The target is a coiled coil domain-containing protein from Halomonadaceae, or possibly one domain of it: MNKRDDFIERMKANLEAWNAEIDILAAKAREAGDEARVKYHDDIERLKQRRDETRELLEELQQTSEAAWGTLRQGLEESWERLRKAFADASSHFK

The starting design is a helical minibinder of 82 residues: MSSEERLERVLERAAERDPDVRERLDIYRRLIAEAESEEERRRLRRIFRAMSGIIALMMELSDDPEAQEIGREIERAVERFR

Predicted complex (target, then binder):
């Protein structure tokens, strides 16, 4: 598997983990009552929007030039890792 | 002001706070300048828009209220960039 295909597959796996975390947050909000449900609704919708935008990014990355992909890959890996950590930290606040 | 210019201005504010954002913005500017066709530039712009969405979420998830607000501003600019 080439480097681009490997990166895209790893990002797809991260998106599936993201879906699971969104489902956990939605369940916690439903169980916490009306005030918590209203409070967390916008956060959950923003997470879904970013997930959809990340899916679009993967589509564009598959079509970019080899020269541009090489330069973009390293920065995207670092960004993704930091995003994953930030998301995990935020999720822990909901318990 | 164009939607690209608006997004770029908000990203400059994020770059003042975060060296990784600075690096990504500089990479984008270099790739756009080196692009050999308008088709390649349009693709790079779409990629940059999507990367900016990742940056926005990263900042919105931080504990810093100022970073959270910048993240929301990036999010709004990304939506207009479509």
């Amino acid at each position: 598997m080439n480097k681009r295909d490997d990166f895209i597959e790893r990002m797809k796996a991260n998106l599936e983990a993201w879906n699971a975390e969104i489902d956990i947050l939605a369940a916690k909000a439903r169980e916490a009552g009306d005030e918590a449900r209203v409070k967390y609704h916008d956060d959950i919708e923003r997470l879904k929007q970013r997930r959809d935008e990340t899916r679009e990014l993967l589509e564009e990355l598959q079509q970019t030039s080899e020269a541009a992909w090489g330069t973009l890959r390293q920065g995207l890996e670092e960004s993704w890792e930091r995003l994953r950590k930030a998301f995990a930290d935020a999720s822990s606040h909901f318990k | 002001m164009s939607s690209e210019e608006r997004l770029e201005r908000v990203l400059e504010r994020a770059a003042e706070r975060d060296p990784d954002v600075r690096e990504r913005l500089d990479i984008y500017r270099r790739l756009i300048a080196e692009a050999e066709s308008e088709e390649e530039r349009r693709r790079l712009r779409r990629i940059f828009r999507a990367m900016s969405g990742i940056i926005a979420l990263m900042m919105e998830l931080s504990d810093d209220p100022e970073a959270q607000e910048i993240g929301r501003e990036i999010e709004r600019a990304v939506e207009r960039f479509r």

The site on the target is almost entirely helical, apart from a loop at T64 and S65. It mixes nonpolar residues, such as L57, L72, L76, L83 and F87, with charged ones, such as R46, R50, E60, E78 and R82. All structures and binding effects described here are computed, and none has been measured.

Each variant is compared with the reference, the best design up to that point. At first this is the starting design, which cannot be placed on the target with confidence. Changes always refer to binder residues.

The first variant, R24Y, R46K, I54E and M58Q, comes out behind in the prediction. It replaces two nonpolar side chains on binder helix 3 with polar ones, but neither design has a reliable pose from which to read the cause.

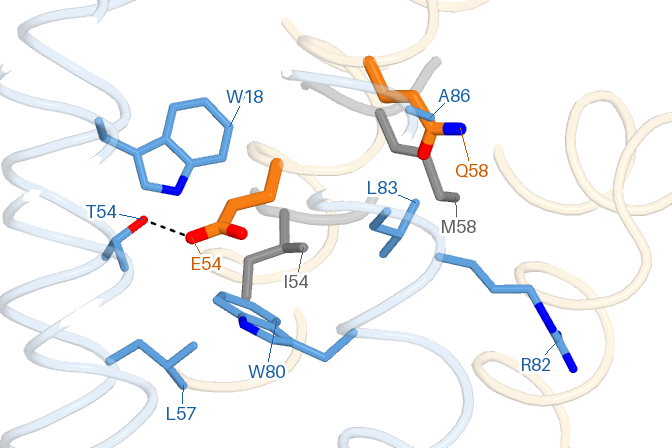
I54E and M58Q with target W18, T54, L57 and L83, with old side chains in gray, new ones in orange and target residues in blue. In every panel, a dashed line is a polar contact in that particular model; the text follows the consensus of the predictions, so the two can differ.

L44V, G53E and E75A together give a predicted loss. They shorten a nonpolar side chain and move a negative charge from helix 4 to helix 3, and the binder's placement stays uncertain.

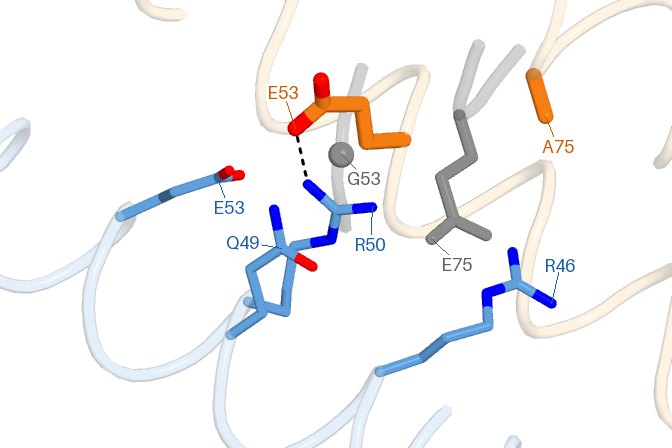
G53E and E75A with target R46, Q49, R50 and E53.

With D20Q, I27H and E75D, the design falls behind in the prediction. Helix 2 gives up a charge and a branched nonpolar side chain, with no settled interface emerging.

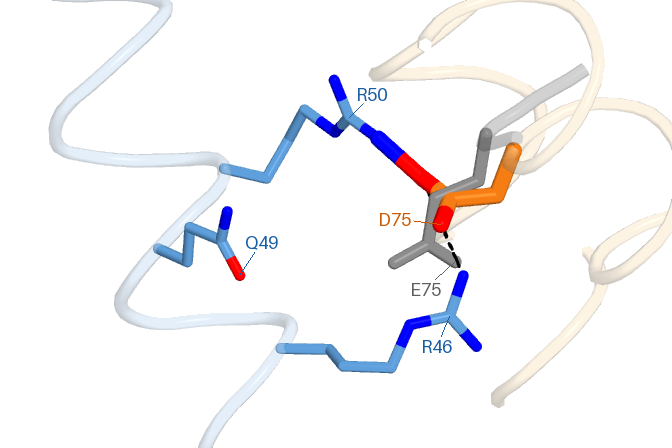
E75D with target R46, Q49 and R50.

The combination R43Y, D63I and E75W is a predicted loss. Aromatic or aliphatic groups replace three charges, yet the added nonpolar surface does not establish a dependable pose.

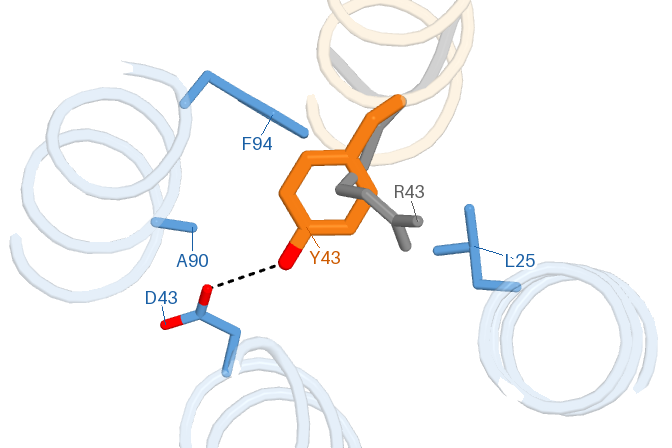
R43Y with target L25, D43, A90 and F94, the old binder laid onto the new pose.

D20K, L31F, E40L and R43E come out behind in the prediction. Binder positions 20 and 43 reverse their charges, but there are no trustworthy contacts to interpret.

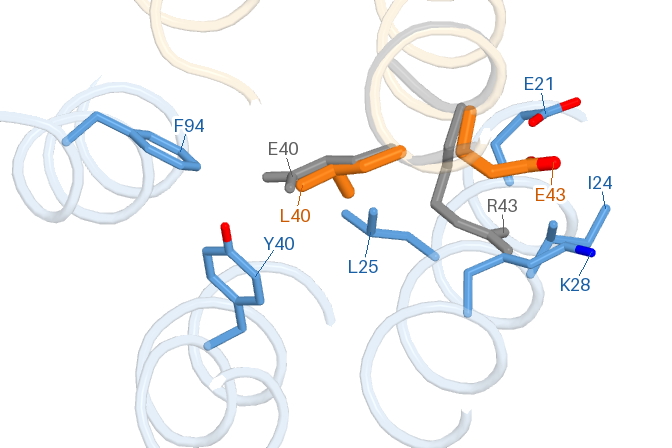
R43E and E40L with target E21, L25, K28 and Y40, the old binder laid onto the new pose.

A predicted loss follows R24H, E60Q and E75D. These changes largely neutralize two binder charges and shorten the side chain bearing another, leaving the pose unresolved.

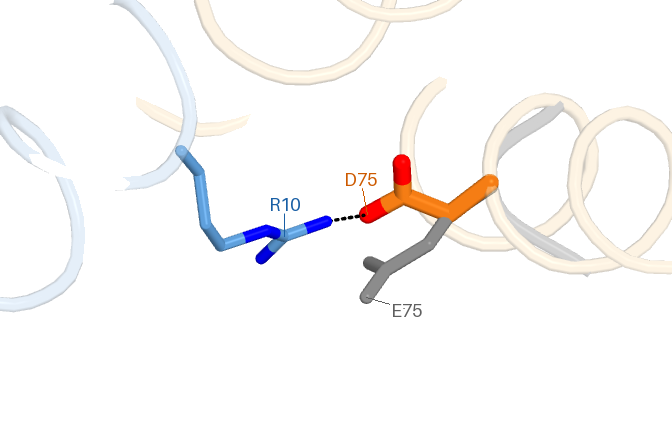
E75D with target R10, the old binder laid onto the new pose.

R43Q, M58E and E60A put the design behind in the prediction. They redistribute charge along helix 3, again without a credible docking position.

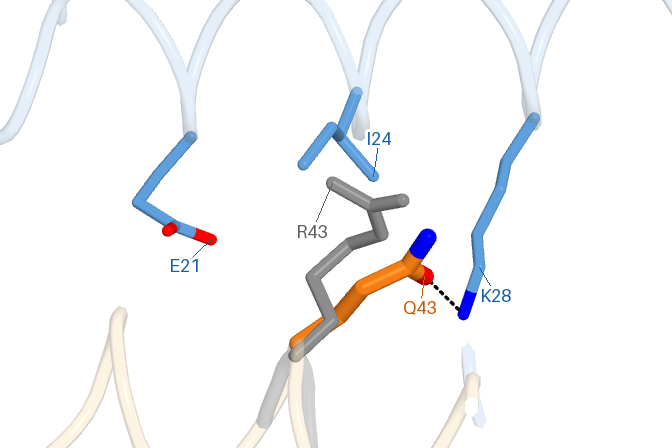
R43Q with target E21, I24 and K28, the old binder laid onto the new pose.

R24Y, R49M and L57A yield a predicted loss. The binder gives up two arginines and trims a leucine, and its position remains too uncertain to explain the result.

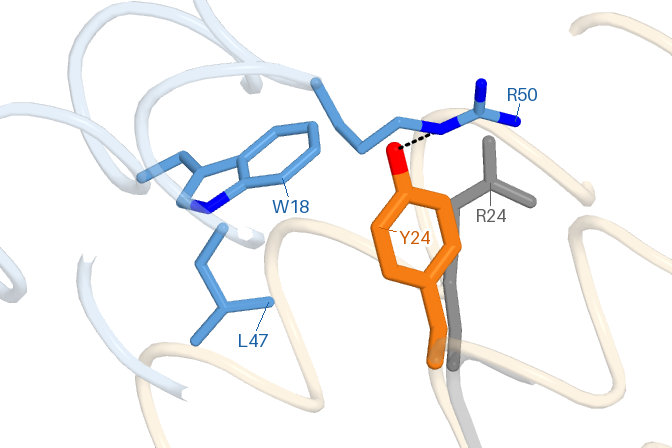
R24Y with target W18, L47 and R50, the old binder laid onto the new pose.

D20L, I27E and E79D produce a large predicted gain. The binder now has a defined pose. On helix 2, its L20 lies against target E78 and R82, and its E27 against target T71, while D79 on helix 4 makes no lasting contact. Long charged side chains have nonpolar stems, so leucine may suit this patch by covering them, although no change is tested alone. All three are carried forward in the new reference.

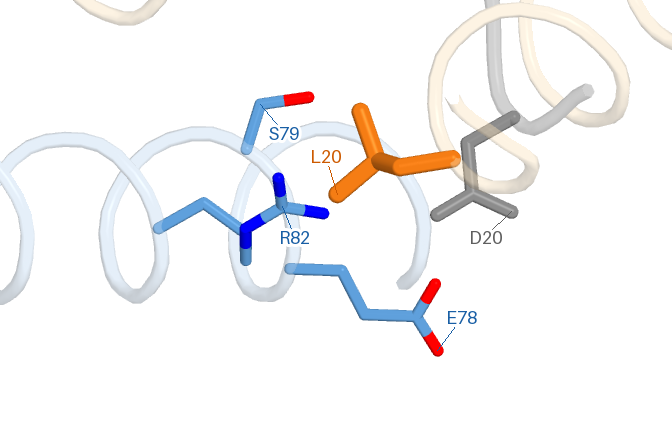
D20L with target E78, S79 and R82.

R30L, I54V, L57H and L61F bring a large predicted loss, and the pose becomes unreliable. In the reference, binder R30 only grazes target T71, but the other positions line the binding face of helix 3. Binder I54 meets target S79, W80 and L83; binder L57 meets target R46, L47 and L83; and binder L61 meets target D43, A86 and F87. Changing size and polarity along this row plausibly spoils the fit.

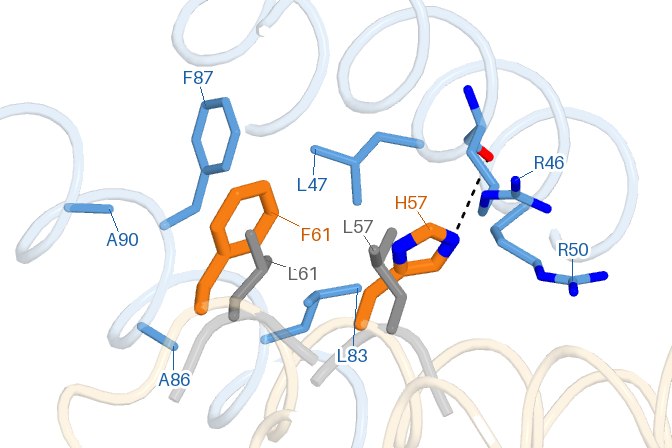
L61F and L57H with target R46, L47, L83, A86 and F87.

The variant A50L, M51L and G71A comes out behind in the prediction. Binder L50 extends beyond target L57 to E53 and E56. Binder L51, however, only brushes target L57, G75 and S79, where methionine rested against G75 and L76. Binder position 71 has no steady contact either way. Binder R46 gains packing with target E60 as binder R43 loses it, while binder I47 and I54 lose target L61 and W80, respectively. The helix may be seated less well overall.

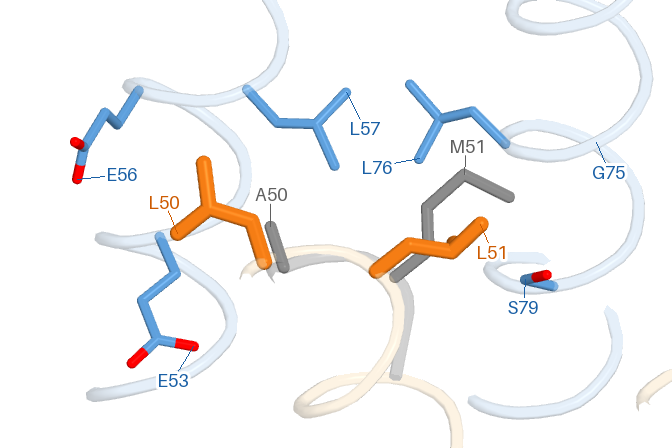
M51L and A50L with target E53, E56, L57, G75 and L76.

D18A, L20V and E60Q leave the design far behind in the prediction, with no reliable pose. The changes remove two salt bridges, from binder D18 to target R82 and from binder E60 to target R46. They also shorten the side chain lying across target E78 and R82. Any of these could contribute.

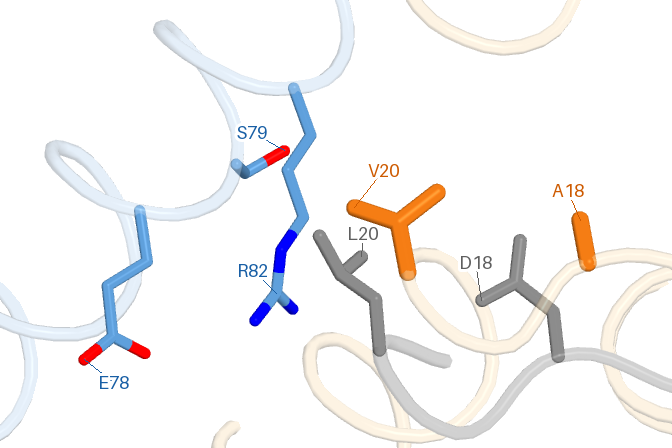
L20V and D18A with target E78, S79 and R82.

L20V, A50V and M58L also give a large predicted loss and an uncertain placement. The original binder residues touched target E78 and R82, L57, and R82 and L83, respectively. Valine branches close to the backbone, so it reaches less far than leucine and favors helices less. Its presence at position 20 in both this variant and the previous one makes it a suspect, though it is never isolated.

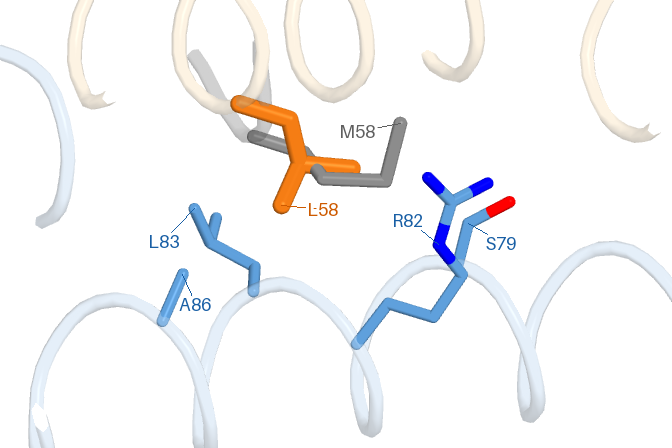
M58L with target S79, R82, L83 and A86.

E23R, M51L and M58A come out ahead in the prediction. Binder E23 sat near the like-charged target E78, whereas arginine forms a salt bridge with it. Binder L51 now nestles against target L57 and L76, and the small A58 still touches target R82 and L83. Nearby, binder I54 exchanges target W80 for T54. Turning repulsion into attraction is an appealing explanation, but the changes share the credit. The different outcome from the earlier M51L variant suggests that context matters. This variant becomes the reference.

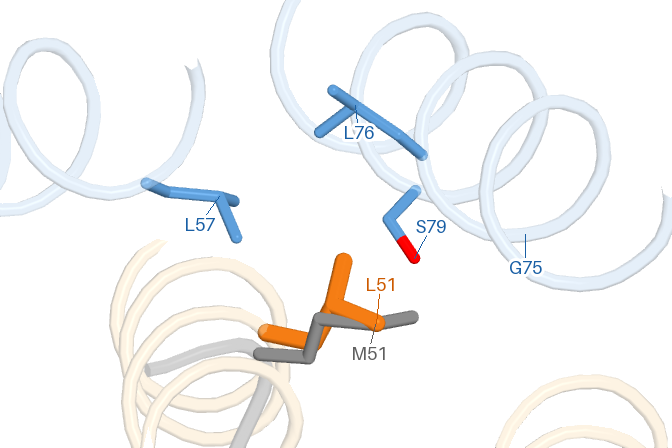
M51L with target L57, G75, L76 and S79.

A50L, I54L and G71A leave the prediction essentially unchanged. Binder L50 again reaches target E53 and E56 as well as L57. At position 54, isoleucine's packing against target T54, S79 and L83 gives way to light contact spread over R50, T54, L57, L76 and L83. Binder A71 makes no steady contact, and binder E60 approaches the like-charged target D43. These effects may cancel, and the reference is kept.

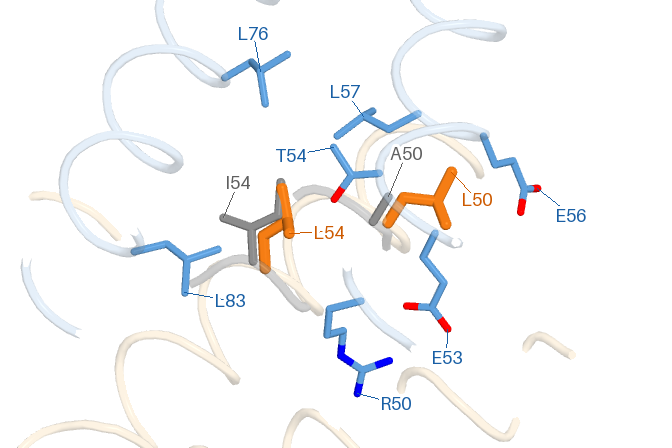
I54L and A50L with target E53, T54, E56, L57 and L83.

With L20D, L31A and R43Y, there is a large predicted loss. Binder D20 forms a salt bridge with target R82 but gives up leucine's packing. Binder A31 only grazes target T71, where leucine also covered A68 and L72. Binder Y43 lies against target E60, T64 and A68 but cannot keep arginine's salt bridge to E60. The link from binder R23 to target E78 and the hydrogen bond from binder E40 to target S65 also disappear. The new salt bridge and some added packing elsewhere seem insufficient compensation.

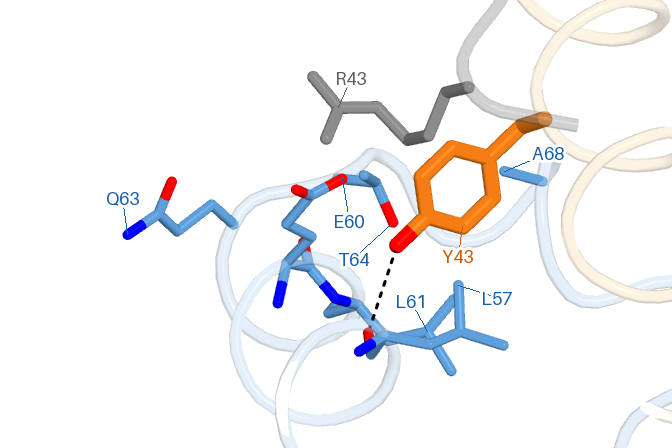
R43Y with target E60, Q63, T64 and A68.

R43T, L51M, G53W and A58V fall far behind in the prediction, and the pose is no longer dependable. Threonine lacks the reach and charge with which binder R43 engaged target E60, Q63 and T64. Methionine returns to the position facing target L57 and L76. Tryptophan adds bulk where glycine skimmed target R50, as does valine beside target R82 and L83. Lost charge pairing and crowding are both possible causes.

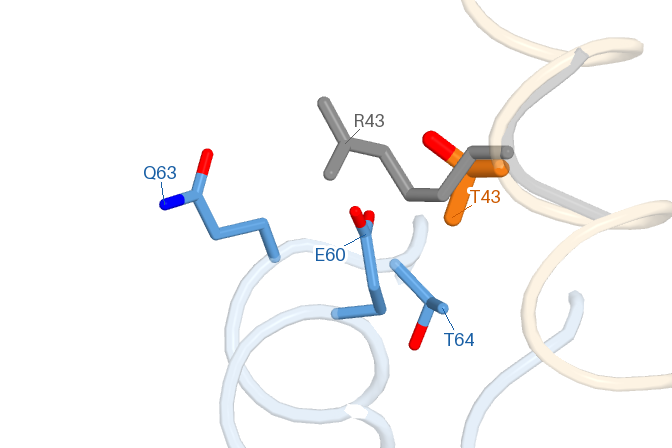
R43T with target E60, Q63 and T64, the variant laid onto the earlier design's pose.

Y28A, A50L, I54L and F81M give a predicted gain. Binder L50 and L54 make the same contacts as in the variant that paired them with G71A, which made no clear difference. Binder positions 28 and 81 have no steady contact with the target before or after, so the contacts do not explain the improvement. An effect on the binder's own fold is possible. All four changes enter the reference.

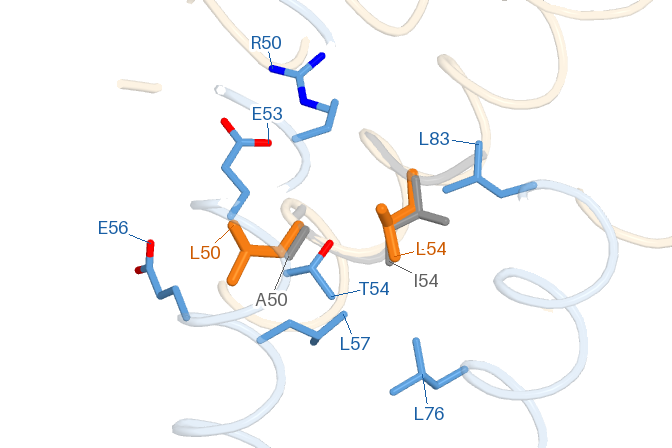
I54L and A50L with target R50, E53, T54, L57 and L76.

L51N, L54N and R82Q come out behind in the prediction. Binder N51 stays against target L76 and hydrogen-bonds to S79, while binder N54 touches target L83 and hydrogen-bonds to T54. Binder Q82 loses arginine's contact with target Q49 and salt bridge to E53, along with its unfavorable proximity to R50. Binder I47, L57 and E75 also lose contacts with target L61, W18 and R50, respectively. The new hydrogen bonds may not repay the cost of placing polar amides among leucines.

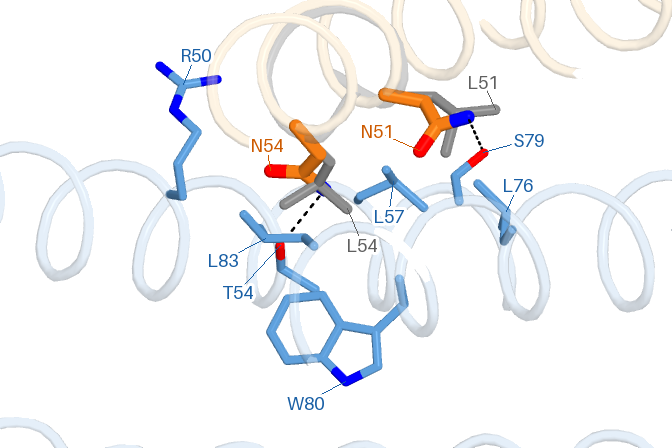
L54N and L51N with target T54, L57, L76, S79 and L83.

The best design overall carries D20L, E23R, I27E, Y28A, A50L, M51L, I54L, M58A, E79D and F81M. It has a confidently modelled interface and represents a large predicted gain over the start: MSSEERLERVLERAAERDPLVRRRLDEARRLIAEAESEEERRRLRRIFRLLSGLIALAMELSDDPEAQEIGREIERAVDRMR

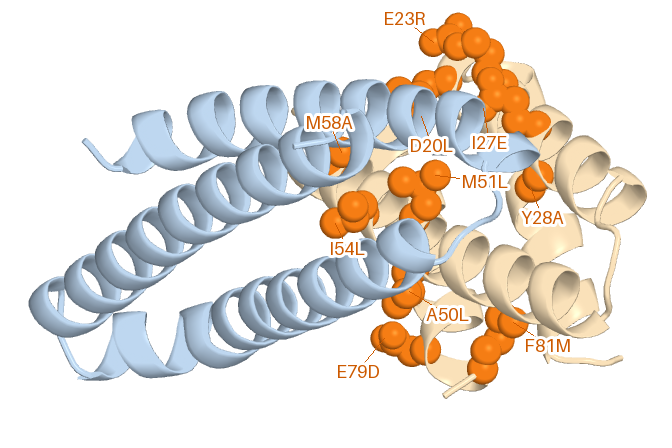
The whole final complex, with the target in pale blue, the binder in pale orange and side chains that differ from the start as orange spheres.

The predictions favor a nonpolar face on binder helix 3, set against the target's leucines and F87. Binder I47, L50, L51, L57 and L61 supply most of this face, with lighter contact from L54, and alanine is sufficient at position 58. On helix 2, they favor leucine at position 20, across target E78 and R82, and at position 31, against target A68, T71 and L72.

Around this core, the favored design matches the target's charges. Binder R23 and R24 pair with target E78, and binder R43 and R46 with target E60. Acidic binder residues meet the target's arginines: D18 pairs with R82, E60 and E75 with R46, and E75 and D79 with R50. Binder E40 hydrogen-bonds to the target loop at S65.

Because every variant combines changes, the cautions apply to groups rather than to proven single effects. The predictions disfavor designs that shorten binder L20 or L31, replace binder R43, strip away the peripheral salt bridges, or put polar or bulky aromatic side chains into the nonpolar face of helix 3.